The target is a DUF4469 domain-containing protein from Bacteroides.

Target sequence: MKWIKTESLLMEGLIVPSITGVCDLQSGLTDGTITPCAQLLVSGKHLDMVGLGSIRLCLVSATECQHVIEIAEVYRHTVTQVIVSIPVLEAGEYFPAVEVLREGKESAVYMLPVSWVVKT

Starting minibinder: GKIRKVSFFIIIELDGKPYIIKFKLLPDGSFYFRINSDDKTEDYIVKLDPPYTISDLIDKAVELLKRFLKKQ

Predicted structure:
């Protein structure tokens, strides 16, 4: 298992989505432990990039980074907060990501520099 | 608190195939990109004129990916 180590990144010239906190609404944990089929509150910056198309929160498995896992149930989506249901997931490490849909251009999945864990 | 080091990653689908591109902002303000496919890896260092957005970053990553694929 490879850990993604997070360091304060100097992104001042770049406007990108970022996550500042997470709360598993079933367990109350804020340490990045998430629960399949439960609601998750995600706090951050630029989580809704108005005027550039739409952003969708998704997940990427740490062991299969080419496989984007959709999050279909979104209860709140603002610039600073997203509330979603986490899908059915196997135990393991996941990276939150945003799918950036751009009018007339290639879409991309931008992986965020935090990791979340589904425990066994 | 915890101190974490992280690389940013962009996944771009081009012609039905996904590509993972690693990037980071360097201290001098330039961007580092690494593209891997099959047995080949290439690193790119480029500058973007501020201000830039995630869309500008994706445009550059697509350009570099296309250039990388032409070399194959």
């Amino acid at each position: 298992m490879k850990w993604i180590k997070t360091e304060s990144l100097l992104m001042e010239g770049l406007i990108v989505p970022s996550i500042t906190g997470v709360c598993d609404l079933q367990s109350g944990l804020t340490d990045g432990t998430i629960t399949p089929c439960a609601q998750l509150l995600v706090s951050g910056k630029h989580l809704d990039m108005v005027g550039l198309g739409s952003i969708r929160l998704c997940l990427v498995s740490a062991t299969e980074c080419q496989h984007v896992i959709e999050i279909a149930e979104v209860y709140r989506h603002t610039v600073t907060q997203v509330i979603v249901s986490i899908p059915v997931l196997e135990a393991g490490e996941y990276f939150p990501a945003v799918e950036v849909l751009r009018e007339g251009k290639e879409s991309a999945v931008y992986m965020l520099p935090v990791s979340w864990v589904v425990k066994t | 608190g915890k101190i974490r080091k992280v690389s940013f990653f962009i996944i771009i689908e081009l012609d039905g195939k996904p590509y993972i591109i690693k990037f980071k902002l360097l201290p001098d303000g330039s961007f580092y990109f690494r593209i891997n496919s099959d047995d080949k890896t290439e690193d790119y260092i480029v500058k973007l004129d501020p201000p830039y957005t995630i869309s500008d970053l994706i445009d550059k990553a697509v350009e570099l990916l296309k250039r990388f694929l032409k070399k194959q």

All structures and binding effects described here come from computational prediction, and none was measured.

## Mutant 1: Ile3Phe

Ile3Phe left predicted binding essentially unchanged, so the starting design remained the reference, the design to beat. In this binder loop, Ile3 had made no consistent contact, whereas Phe3 rested against target Trp3. The new aromatic pairing brought no evident benefit.

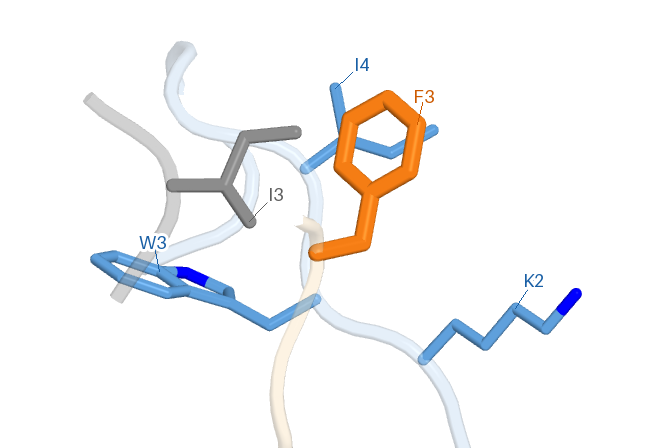
Ile3Phe near target Lys2, Trp3 and Ile4, with the old binder overlaid on the new pose, the old side chain gray, the new one orange and target residues blue. In every panel, a dashed line is a polar contact in that particular model; the text follows the consensus of the predictions, so the two can differ.

## Mutant 2: Ile10Gln/Ile54Leu/Ser55Glu

Ile10Gln/Ile54Leu/Ser55Glu ranked lower and was dropped. In the reference, the binder helix placed Ile54 against target Val16, Met49 and Tyr110, and Ser55 hydrogen-bonded to target Arg102. Ile10, on the binder's first strand, brushed target residues 108 to 110.

The mutant could not be placed reliably on the target. A polar glutamine or a differently branched leucine may have suited this largely hydrophobic surface poorly, but the effects could not be separated.

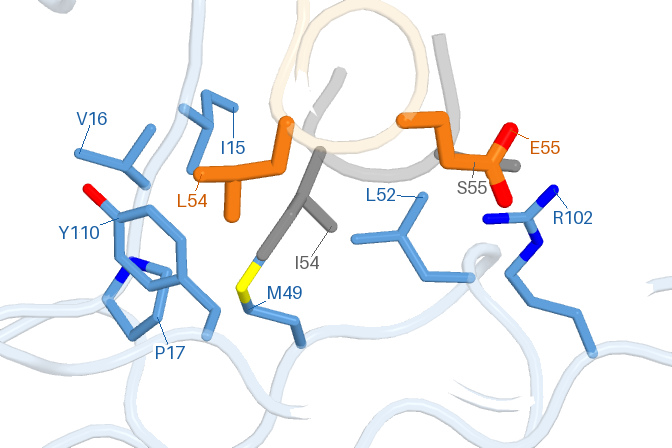
Ile54Leu and Ser55Glu with target Val16, Met49, Arg102, Tyr110 and their neighbors.

## Mutant 3: Leu25Lys

Leu25Lys was predicted to be tolerated, with no gain, and the reference stayed. On the binder's second strand, Leu25 had leaned on target Met11, while lysine only grazed target Glu12, Gly13 and Leu14. Binder Thr53 also lost its contact with target Leu52, so neither original contact appeared essential.

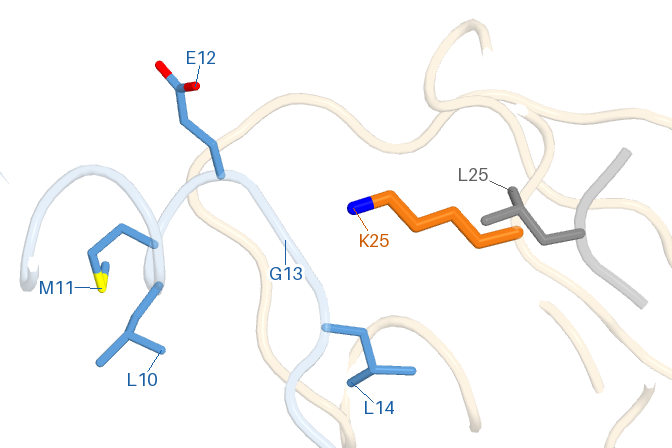
Leu25Lys beside the target stretch from Leu10 to Leu14.

## Mutant 4: Ile3Phe/Tyr52Val/Ile54Val

Ile3Phe/Tyr52Val/Ile54Val was predicted to strengthen binding and became the reference. The binder shifted on the target. Its loop residue Val52 retained the tyrosine's contact with target Leu14 and backbone hydrogen bond to Gly13, and both new valines formed backbone bonds to target Ile15.

Binder Val54 still met target Val16 and Tyr110 but exchanged Met49 for Pro17 and Val100. Binder Pro51 gained contact with target Ile15, while Phe3 had no consistent partner. Smaller side chains may have let the backbones pair more closely, although neither valine was tested alone.

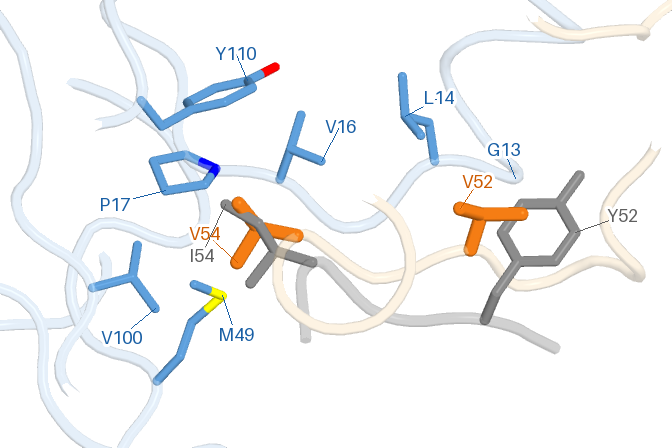
Tyr52Val and Ile54Val among target Gly13, Leu14, Val16, Pro17, Met49, Val100 and Tyr110.

## Mutant 5: Phe9Met

Predicted binding improved with Phe9Met, which was carried forward. Both residues, on the binder's first strand, lay against target Met111 and shared a backbone hydrogen bond with it. A flexible methionine might fit there more easily than a rigid ring, but the unchanged contacts did not explain the gain.

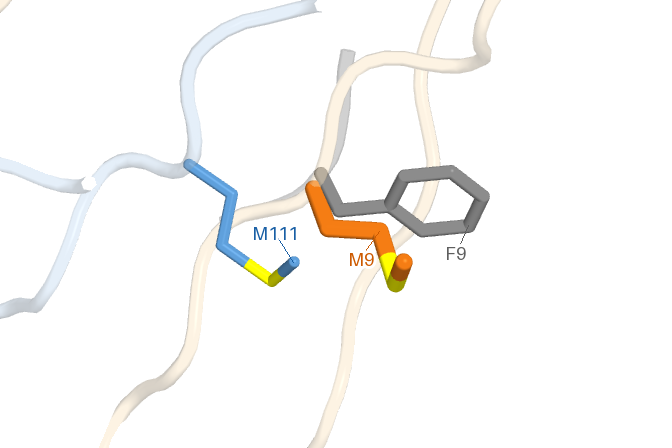
Phe9Met next to target Met111.

## Mutant 6: Glu13Asp/Pro51Lys/Leu57Phe

Glu13Asp/Pro51Lys/Leu57Phe was predicted to be severely damaging and was discarded. Binder Lys51 lost the proline's contact with target Ile15, and neighboring Val52 lost its backbone bonds to target Gly13 and Ile15. Binder Ile10 traded target Tyr110 for Ala108.

In the binder helix, Leu57 had skimmed target Leu14, Val16 and Tyr110, whereas Phe57 settled on Leu14. Binder position 13 stayed peripheral. Losing proline's rigidity, adding a bulky ring, or both could have disturbed the loop's backbone pairing.

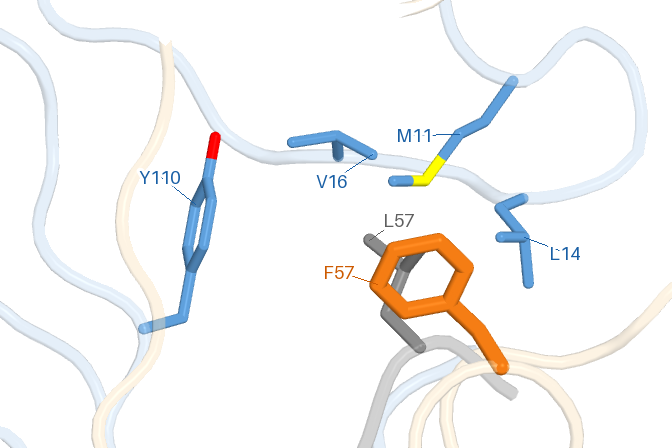
Leu57Phe with target Met11, Leu14, Val16 and Tyr110.

## Mutant 7: Phe8Tyr/Leu25Phe/Pro27Ile

Phe8Tyr/Leu25Phe/Pro27Ile ranked about level with the reference and was not kept. Binder loop residue Tyr8 preserved the contact with target Pro113 and added Tyr110. Binder position 25 switched from target Leu10 to Leu14, while position 27 remained at the fringe of target Leu10. Rearranging these hydrophobic contacts yielded no net advantage.

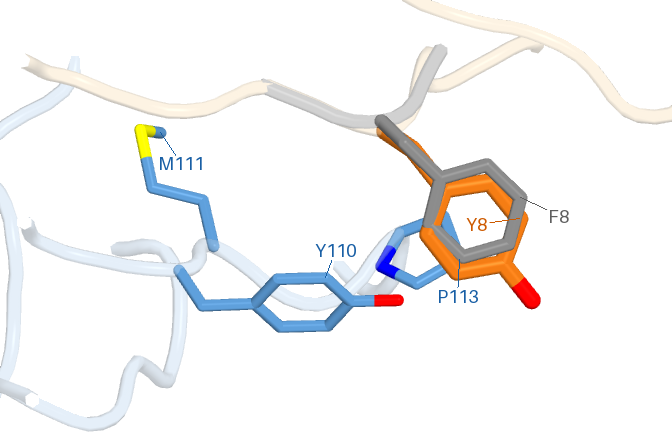
Phe8Tyr alongside target Tyr110, Met111 and Pro113.

## Mutant 8: Ile11Leu/Ser55Glu/Val62Ile

Ile11Leu/Ser55Glu/Val62Ile was predicted to boost binding and replaced the reference. On the binder's first strand, Leu11 kept the backbone bond and packing with target Val109, but met Gln66 instead of Val60 and Met111. In the helix, Ser55 had by now no steady partner, whereas Glu55 formed a salt bridge with target Lys105. Binder Ile62 lay against target Glu106, as valine had.

Binder Phe3 also gained contacts with target Ile19, Thr20 and Gly21. The charge pairing was a plausible contributor, but Ser55Glu had also been part of lower-ranking mutant 2 and was never isolated.

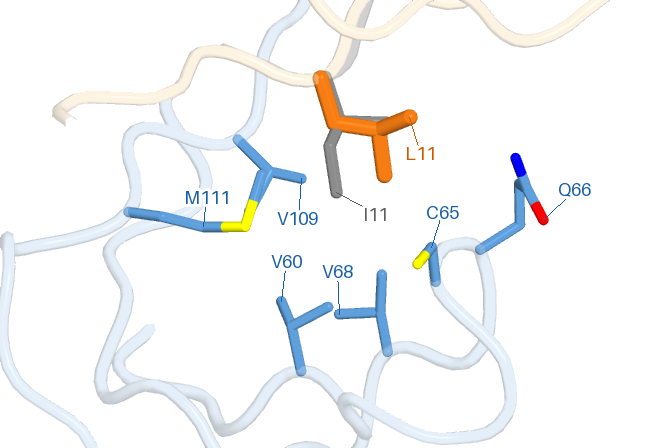
Ile11Leu amid target Val60, Cys65, Gln66, Val68, Val109 and Met111.

## Mutant 9: Phe3Gln

With Phe3Gln, predicted binding was reduced, and the reference stood. The binder's ring had covered target Ile19, Thr20, Gly21, Val22 and Val114. Glutamine made only glancing contacts in that area, and binder Ile10 lost its hold on target Tyr110. A polar amide was probably a poor match for this mostly nonpolar patch.

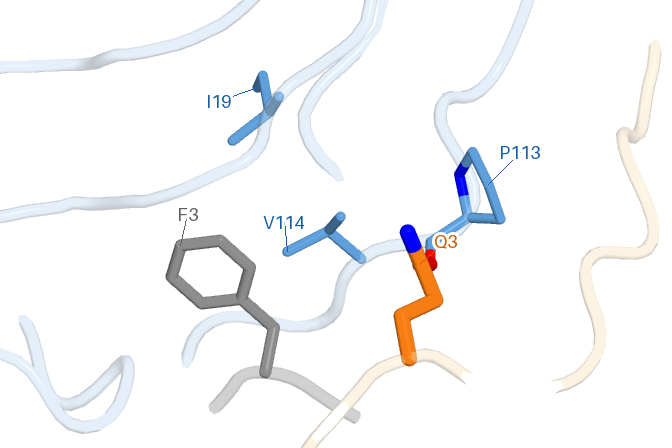
Phe3Gln near target Ile19, Pro113 and Val114, with the old binder superimposed on the new pose.

## Mutant 10: Leu25Asp/Phe31Tyr/Val54Ser

Leu25Asp/Phe31Tyr/Val54Ser ranked far lower and was rejected. Binder Val54 had nestled among target Val16, Pro17, Leu52 and Tyr110. Phe31, on the binder's third strand, had rested on target Leu14, which binder Leu25 touched lightly.

No dependable binding geometry emerged for the mutant. Every change added polarity near hydrophobic target residues, where shedding water is costly. Serine at the well-surrounded position 54 was a reasonable suspect, though an unproven one.

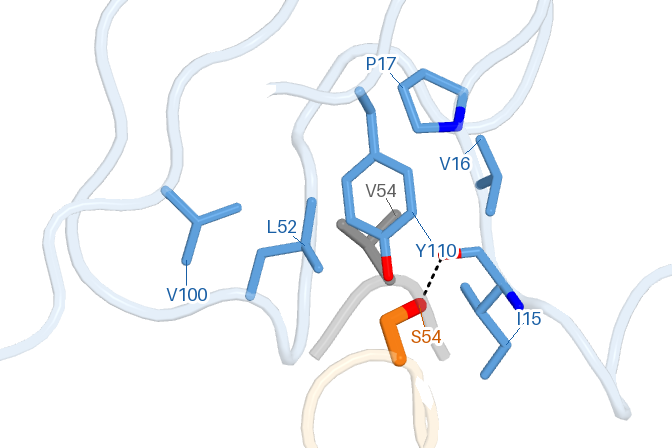
Val54Ser with target Ile15, Val16, Pro17, Leu52, Val100 and Tyr110.

## Mutant 11: Phe8Asn/Glu13Lys/Val46Thr

Phe8Asn/Glu13Lys/Val46Thr was predicted to be advantageous, and all three changes were retained. Binder Asn8 kept the phenylalanine's contact with target Pro113 but lost Thr6. Binder Lys13, like the glutamate, only just reached target Ser107, and position 46 on the fourth strand had no steady contact in either form. These contacts offered no clear reason for the improvement.

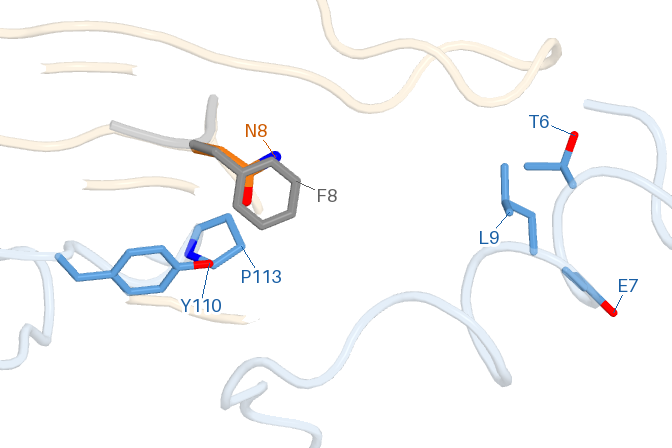
Phe8Asn with target Thr6, Glu7, Leu9, Tyr110 and Pro113.

## Mutant 12: Phe3Ile

Phe3Ile, a return to the starting residue, ranked higher and became the reference. Isoleucine held on to target Val22 and Val114 while giving up Ile19, Thr20 and Gly21, so breadth of contact did not explain the result. The two residues had ranked about equally in mutant 1, suggesting that the preference depended on the surrounding changes or the shifted pose.

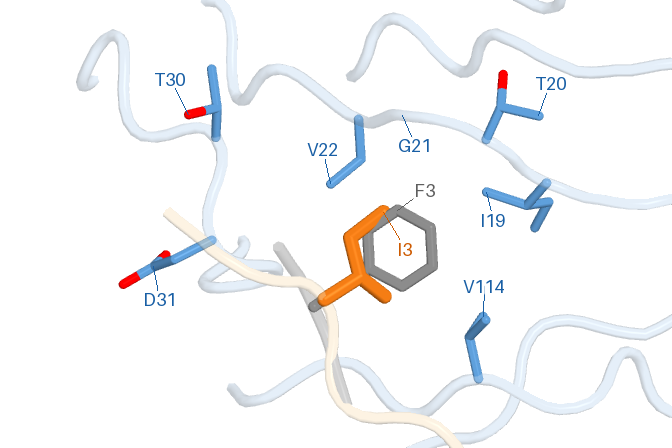
Phe3Ile beside target Ile19 to Val22, Thr30, Asp31 and Val114.

## Mutant 13: Leu25Phe

Leu25Phe made no appreciable difference to predicted binding and was not adopted. Binder Leu25 had brushed target Leu14, and the larger ring added only faint contacts with target Thr6 and Met11. Together with the tolerated lysine earlier, this suggested a permissive position at the rim of the interface.

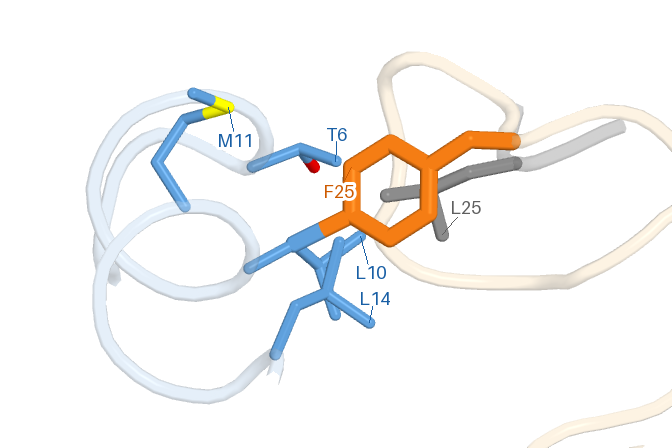
Leu25Phe near target Thr6, Leu10, Met11 and Leu14.

## Mutant 14: Ile62Ser

Ile62Ser was predicted to be tolerated but no better, so isoleucine stayed. Shortening this binder helix residue left little contact with target Glu106, while binder Asp59 gained a salt bridge to target Lys105. The effects may have offset each other, or hydrophobic contact with a charged side chain may have been worth little.

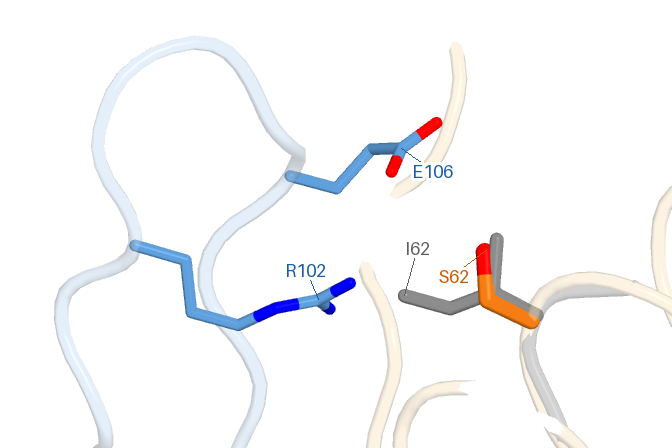
Ile62Ser with target Arg102 and Glu106.

## Mutant 15: Lys5Pro

Lys5Pro was predicted to weaken binding and was set aside. Binder Lys5 had only skimmed target Pro113 and Val114, and proline still grazed Pro113. However, binder Ile3 lost its contact with target Val22. Proline restricts backbone angles, so it may have bent the loop away from a useful shape.

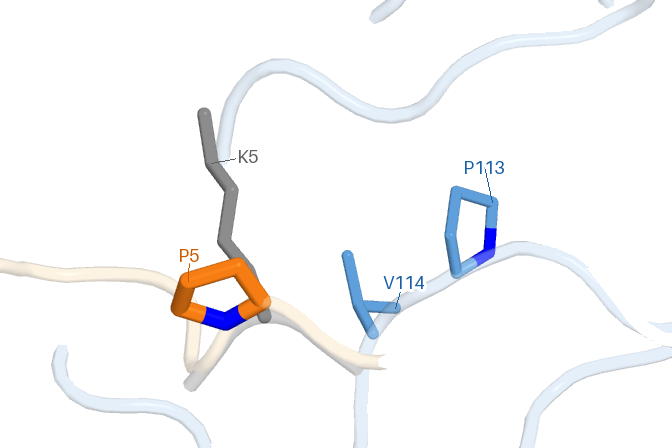
Lys5Pro next to target Pro113 and Val114.

## Mutant 16: Asn8Ser

Asn8Ser was predicted to diminish binding, leaving the reference in place. Asparagine had sat against target Pro113, whereas serine made only marginal contact with Pro113 and Met111. Along the same binder loop, Ile3 lost target Val22, and Arg4 and Val6 lost their backbone bonds to target Ser115 and Pro113, respectively. Since phenylalanine, tyrosine and asparagine all reached Pro113, serine may have been too small to support the loop.

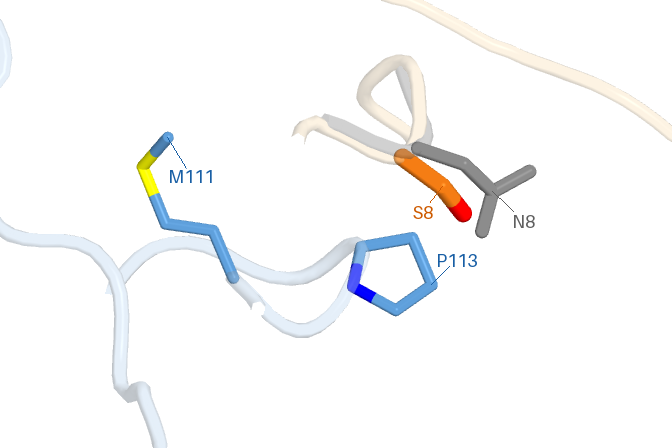
Asn8Ser beside target Met111 and Pro113.

## The overall best design

Mutant 12 was the best design and ranked far higher than the start. It carried Phe8Asn/Phe9Met/Ile11Leu/Glu13Lys/Val46Thr/Tyr52Val/Ile54Val/Ser55Glu/Val62Ile, and its interface was predicted with confidence.

Final sequence: GKIRKVSNMILIKLDGKPYIIKFKLLPDGSFYFRINSDDKTEDYITKLDPPVTVEDLIDKAIELLKRFLKKQ

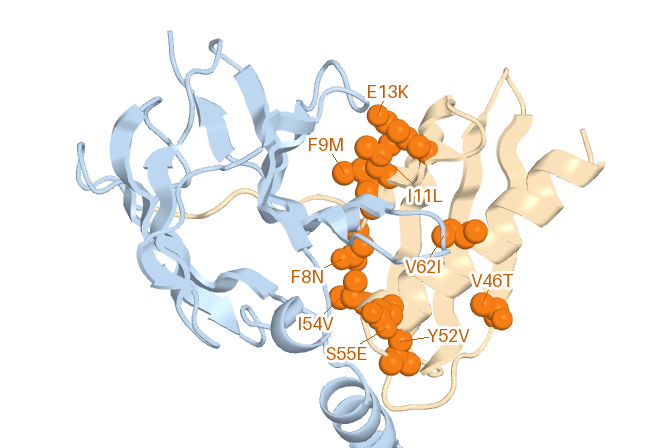
The final complex, with the target pale blue, the binder pale orange and side chains that differ from the start shown as orange spheres.

## What this target wants

The predictions favored backbone pairing along two target segments. Binder Arg4, Val6, Met9 and Leu11 paired with target Ser115, Pro113, Met111 and Val109, respectively, while binder Val52 paired with target Gly13 and Ile15. Single changes supported a branched hydrophobic isoleucine at binder position 3, flexible methionine at 9 and asparagine over serine at 8.

Combined changes favored compact valines at binder positions 52 and 54, facing target Leu14, Val16 and Pro17. Nonpolar binder residues at 10, 23, 54 and 57 gathered around target Tyr110. Binder Arg4, Asp59 and Lys66 supplied complementary charges to target Glu93, Arg102 and Glu106, though these pairs were never tested directly. Binder positions 25 and 62 allowed more variety.

The predictions argued against glutamine at binder position 3, proline at 5 and serine at 8. With less certainty about individual causes, they also disfavored added polarity at 10, 31 or 54, and replacing Pro51 while enlarging Leu57.